The target is Smoothelin-like protein 1 from Thoracicalcarea: MLFWVQCRLRDYKTIKVENFSTSWADGMAFCALIHHFFPDAFDFNKLDPRNRRYNFDLAFRTADQRAGIFPLLDADDMVSMEKPDWKSVFAYIQSIYAVLK

The starting binder is a nanobody, numbered sequentially along its chain: QVQLQESGGGLVQPGGSLRLSCSASGSISSFIAVGWYRQALGKQRELVANIYSNDRTIYIDSVKGRFTISRDNAKNMVYLQMNSLKPEDTAVYFCNALVRSPRSRSIFDMYWGQGTQVTVSS

Folding the sequences together gives this model.
């Protein structure tokens, strides 16, 4: 799973995924992964890592609207946590893998 | 704690059908998702199909059109109907539940059954 994510994101030079927790904390890795499959959905280069809630919401809404991926994670919950829960992020990424691999 | 028990595995010829069942000790209507994973010999465990709390389903591409996931909330049962089975479907199949942790609304716990063997060979 981690290797698959890293391969999908090889062209996203500002994104470094090393785990299923802190690497996903600013929402940029989610946006990059979804943008890889739907490059016309939004302008990745306009995103700001500081706009965490916006980034989470954009990625989760896009995944649901474009691919029917269940919105397991909530943007408000993700922002309120000190760091993402490893198991919950992994469960969400597995659903992306199943649908979009 | 959620307990999951699979049944319905076995040996079947290519093109055959099997129906896997998973019984749950808790109310499956309260689970965020229930589903099936499989692990072939020497491979990593992979998701096969999930059904979510809003009845949305997902399938990996290799099983779309052949496998159907369903649930019976009254019986606390989850099913995987497997049709047109192929040798590459040979694996141990695991039932899985994703449940919101009582400690945090944003944390989910995963529970696993012990698995049931499905073997597809001529």
């Amino acid at each position: 799973m981690l290797f698959w994510v890293q391969c999908r994101l090889r062209d996203y030079k500002t994104i470094k995924v090393e785990n299923f927790s802190t690497s996903w904390a600013d929402g940029m890795a989610f946006c990059a992964l979804i943008h890889h499959f739907f490059p016309d959905a939004f302008d990745f280069n306009k995103l700001d890592p500081r706009n965490r809630r916006y980034n989470f919401d954009l990625a989760f809404r896009t995944a649901d609207q474009r691919a029917g991926i269940f919105p397991l994670l909530d943007a408000d919950d993700m922002v309120s946590m000190e760091k993402p829960d490893w198991k919950s992020v992994f469960a969400y990424i597995q659903s992306i893998y199943a649908v979009l691999k | 704690q959620v307990q999951l028990q699979e049944s319905g595995g076995g040996l079947v010829q290519p093109g055959g059908s099997l129906r896997l069942s998973c019984s749950a000790s808790g109310s499956i209507s309260s689970f965020i998702a229930v589903g099936w994973y499989r692990q072939a010999l020497g491979k990593q465990r992979e998701l096969v199909a999930n059904i979510y709390s809003n009845d949305r389903t997902i399938y990996i591409d290799s099983v779309k059109g052949r496998f159907t996931i369903s649930r019976d909330n009254a019986k606390n049962m989850v099913y995987l109907q497997m049709n047109s089975l192929k040798p590459e479907d040979t694996a141990v199949y695991f039932c899985n539940a994703l449940v919101r942790s009582p400690r945090s609304r944003s944390i989910f716990d995963m529970y696993w059954g012990q698995g049931t063997q499905v073997t597809v060979s001529s």

All structures and effects on binding described here are predicted by computation, not measured.

What does Y59→D/L98→V do to the starting binder? The design comes out behind in the prediction. Position 59 in CDR2 only grazes target A98 with either side chain. In CDR3, L98 rests against target L72 and A91, while the shorter valine makes no lasting contact. That lost reach may explain the setback, though the aspartate could contribute.

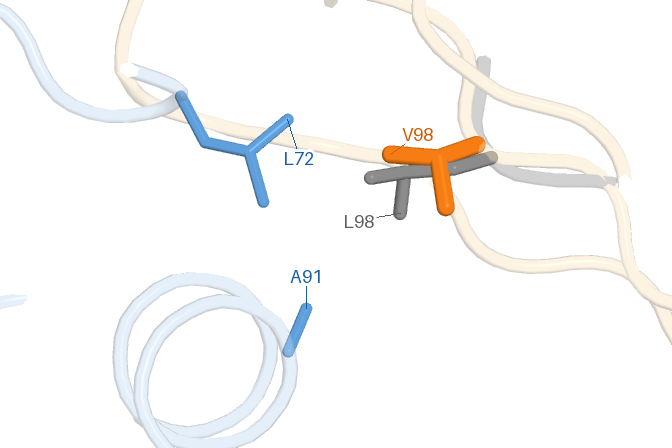
L98→V beside target L72 and A91, with the old side chain gray, the new one orange and target residues blue. Throughout, dashed lines are the polar contacts of just the one model drawn; the text follows the consensus of the predictions, so the two can differ.

How does the starting binder respond to R56→F/I107→V? The modelled interface deteriorates sharply, and no reliable bound arrangement emerges. R56 in CDR2 had formed a salt bridge with target D64 and a hydrogen bond to the G68 backbone, neither of which a phenylalanine side chain can make. Valine also shortens the CDR3 side chain that met target D85. Either loss could matter.

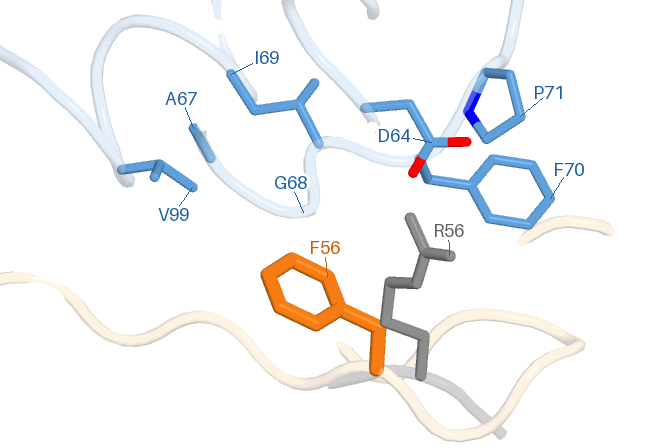
R56→F near target D64, G68 and F70.

What about Y59→L alone? The prediction is essentially unchanged, so the starting binder stays. The tyrosine's faint contact with target A98 disappears, as does a hydrogen bond from binder S106 to target D77. Neither appears essential.

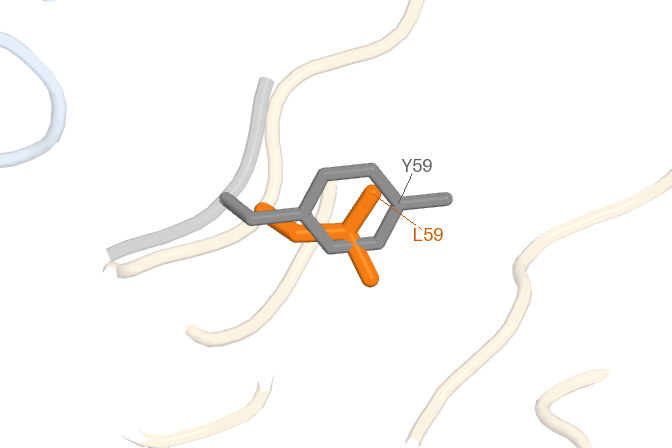
Y59→L, with no target residue near enough to be drawn.

What follows from Y52→M/S106→D, in CDR2 and CDR3? This design falls far behind in the prediction and cannot be placed on the target with confidence. Y52 had lain against target F70, and S106 had hydrogen-bonded to target D77. An aspartate beside D77 could be repelled, but the loss of the aromatic ring is not tested separately here.

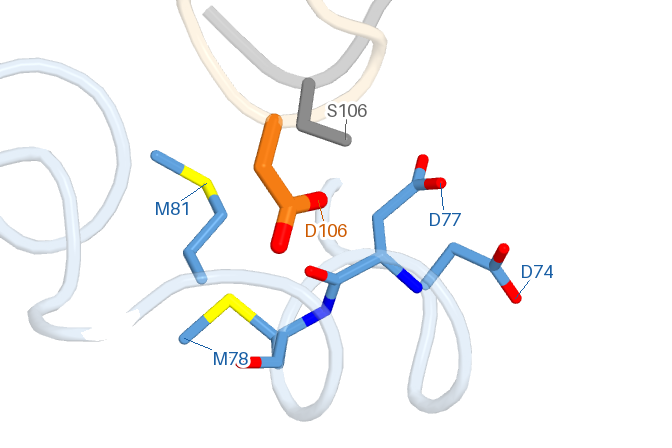
S106→D near target D74, D77, M78 and M81.

How does I58→K in CDR2 fare? The modelled interface deteriorates badly, leaving the binder's position uncertain. The isoleucine had sat against S95 and V99 on a target helix. Lysine probably brings a charge to a spot better suited to a nonpolar side chain.

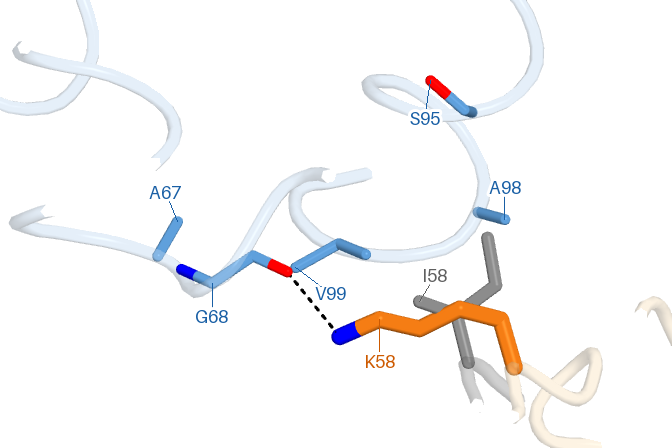
I58→K near target S95, A98 and V99.

What happens with Y52→R/N54→G? The design comes out far behind, with no dependable model of the complex. Both original CDR2 residues touched target F70. Trading a ring for a charge while removing the other side chain may undo that fit, though their separate effects are unknown.

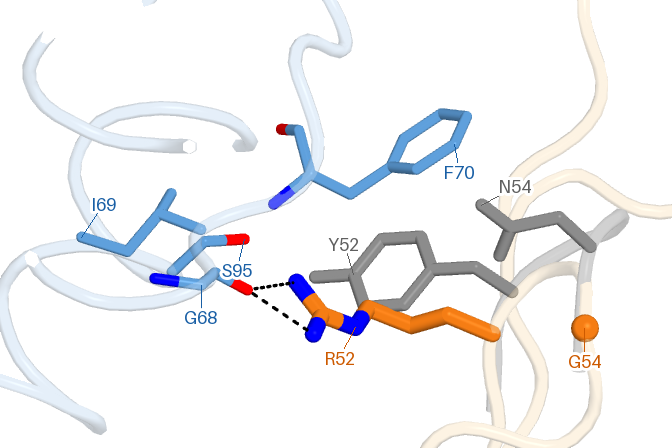
Y52→R/N54→G near target G68, I69 and F70.

Does I32→L in CDR1 make a difference? The predicted result is about level, and the starting binder remains the best design so far. Isoleucine touched target F70 and L72, whereas leucine holds no steady contact, and binder S106 loses its hydrogen bond to target D77. The nonpolar contacts at position 32 seem to contribute little.

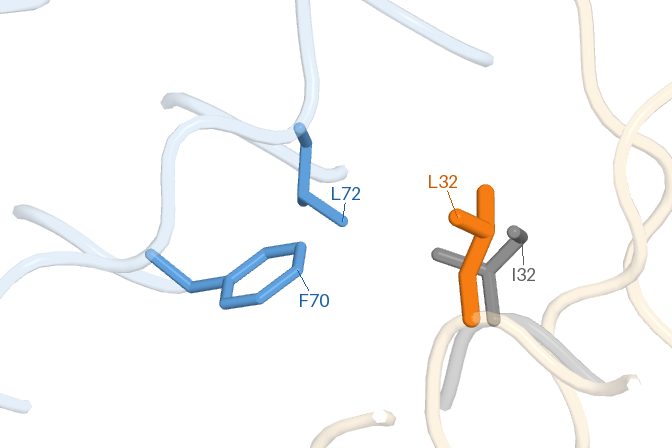
I32→L beside target F70 and L72.

And I32→K at the same position? It comes out ahead in the prediction and is carried forward. Lysine keeps the contact with target F70 but gives up L72. In CDR3, R100 gains a salt bridge to target D77 and I107 also reaches that residue, while S106 lets go of it. A positive charge may suit this acidic neighborhood, which includes target D74, and the rearranged loop may help too.

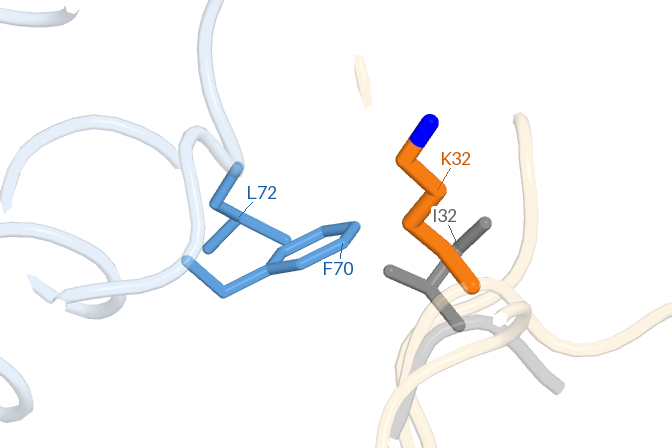
I32→K beside target F70 and L72.

What does I107→L/F108→L in CDR3 do on top of K32? The modelled interface improves greatly, making this the best design so far. L107 keeps the isoleucine's contacts with target D77, M81 and S88 and adds L73, M78 and P84. L108 retains target L72 and S88 and also reaches L73. Their backbone hydrogen bonds to target D85 and S88 persist, and framework D61 gains a salt bridge to target K101. The leucines seem to fit this largely nonpolar patch more closely, though the credit belongs to the pair.

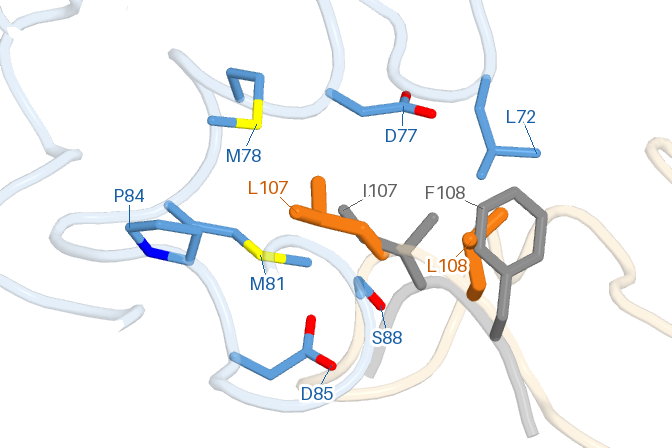
I107→L/F108→L among target L72, D77, M78, M81, P84, D85 and S88.

What if those positions change again, with L107→W/L108→V? The design lands far behind the two-leucine version in the prediction. Tryptophan loses target L73, D77 and the backbone hydrogen bond to D85, while valine no longer reaches L72 or L73. The salt bridges from binder D61 to target K101 and from R100 to D77 also vanish. One side chain is plausibly too bulky and the other too short.

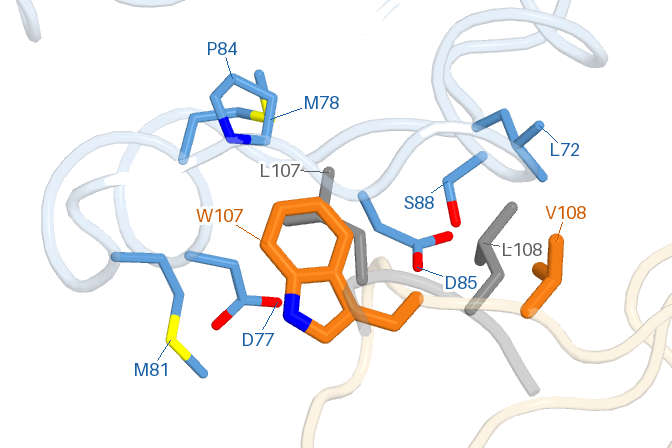
L107→W/L108→V among target L72, D77, M78, M81, D85 and S88.

How does R56→I/L98→W compare with the best design so far? It comes out behind. Isoleucine gives up the salt bridge to target D64 and the hydrogen bond to G68, which it now only brushes. Tryptophan trades target L72 for K87 and A91, and binder L108 loses target L73. Either mutation could be responsible.

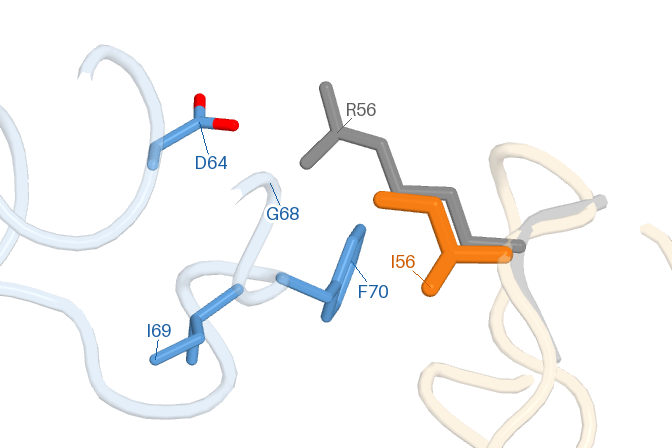
R56→I near target D64, G68 and F70.

What is the effect of R100→H/S106→A in CDR3? The prediction barely moves, and the mutations are not kept. Histidine replaces the salt bridges to target D74 and D77 with a hydrogen bond to D77, while alanine touches target D85 as serine did. Binder K32 gains a hydrogen bond to the target L72 backbone, which may offset the lost charge pairing.

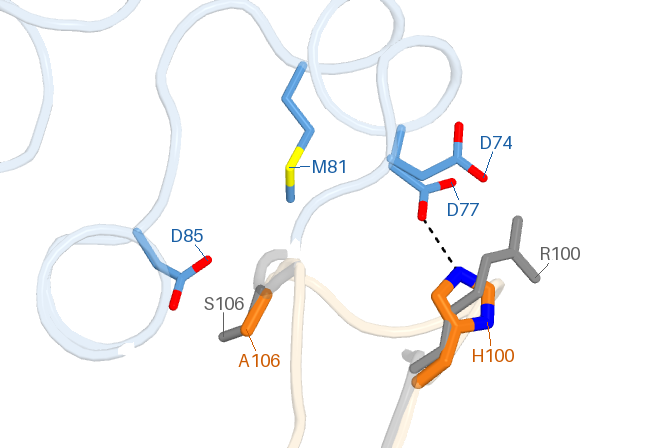
R100→H/S106→A near target D74, D77, M81 and D85.

Where does R105→M/L107→T, also in CDR3, lead? The modelled interface deteriorates severely. Position 105 barely meets the target before or after. Threonine at 107, however, touches only target D85, losing the backbone hydrogen bond and the leucine's broad contact with L73, M78, M81 and their neighbors. This small, polar replacement is the likelier cause, although it is not isolated.

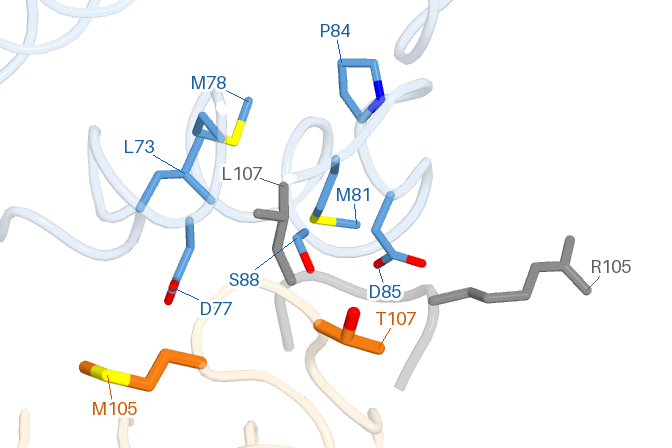
R105→M/L107→T near target L73, M78, M81, P84 and D85.

What comes of Y52→S by itself? The design roughly ties with the best design so far, which stays in place. Serine keeps target F70 but loses L72. Binder A33, N50 and R56 now touch F70, while N54 leaves it and R56 releases target G68. Neighbors apparently compensate, so the ring at 52 is dispensable in this setting.

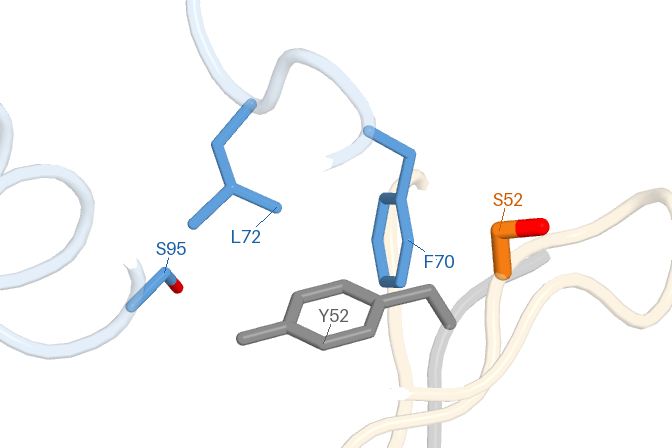
Y52→S near target F70, L72 and S95.

How does Y59→M/L108→F turn out? It drops far behind in the prediction. Methionine at 59 has no lasting contact, much like the leucine tolerated there earlier. The restored phenylalanine loses target L73 and the backbone hydrogen bond to S88, and binder L107 loses L73 too. This suggests that the ring at 108 hinders the seating of CDR3, though the methionine cannot be ruled out.

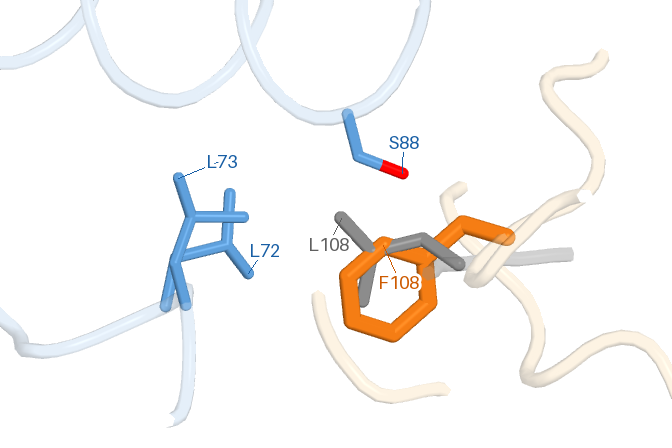
L108→F beside target L72, L73 and S88.

What does R56→K/R105→Y change? The prediction holds about steady, so neither mutation is adopted. Lysine still touches target G68 but lacks the arginine's hydrogen bond and its salt bridge to D64. Tyrosine at 105 only skims target M81 and D85. Those particular arginine bonds thus seem dispensable, and retaining a positive charge at 56 may be enough.

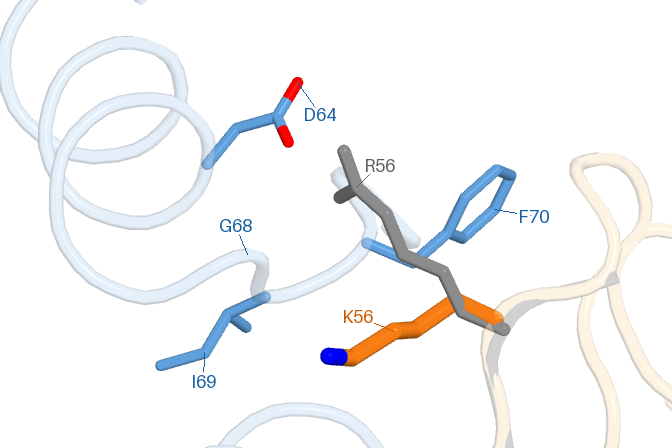
R56→K near target D64, G68 and F70.

The best design overall carries I32→K/I107→L/F108→L and comes out far ahead of the starting binder, with a confidently predicted interface in which K32 also forms a salt bridge to target D74.

Its sequence is: QVQLQESGGGLVQPGGSLRLSCSASGSISSFKAVGWYRQALGKQRELVANIYSNDRTIYIDSVKGRFTISRDNAKNMVYLQMNSLKPEDTAVYFCNALVRSPRSRSLLDMYWGQGTQVTVSS

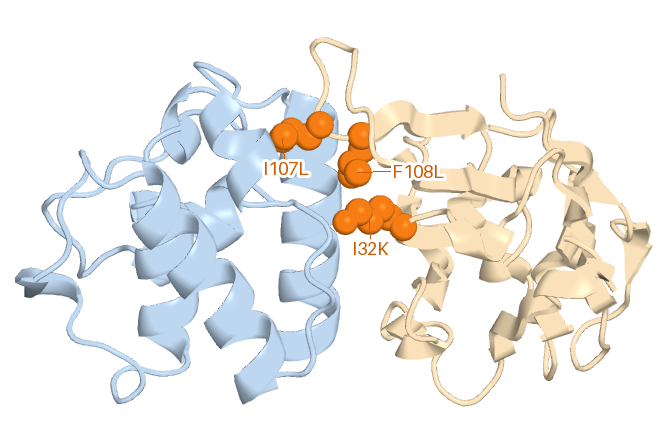
The whole final complex, with the target pale blue, the binder pale orange and side chains that differ from the start as orange spheres.

Against this target, the predictions favor leucines at binder positions 107 and 108, covering target L72, L73, M78, M81 and P84, with backbone hydrogen bonds to D85 and S88. They also favor lysine at binder 32 near target D74, a positive side chain at 56 near target D64 and G68, and the nonpolar I58 against the helix bearing target S95. Binder L98 is worth keeping against target L72, although both of its replacements came with another mutation. Binder positions 52, 59, 100, 105 and 106 each tolerate at least one substitution.

The clearest thing to avoid is lysine at binder 58. With less certainty, since they were tested in pairs, the predictions disfavor tryptophan or a small residue at 107, valine or phenylalanine at 108, a nonpolar residue at 56, methionine or arginine at 52, glycine at 54, and aspartate at 106 beside the target's D77.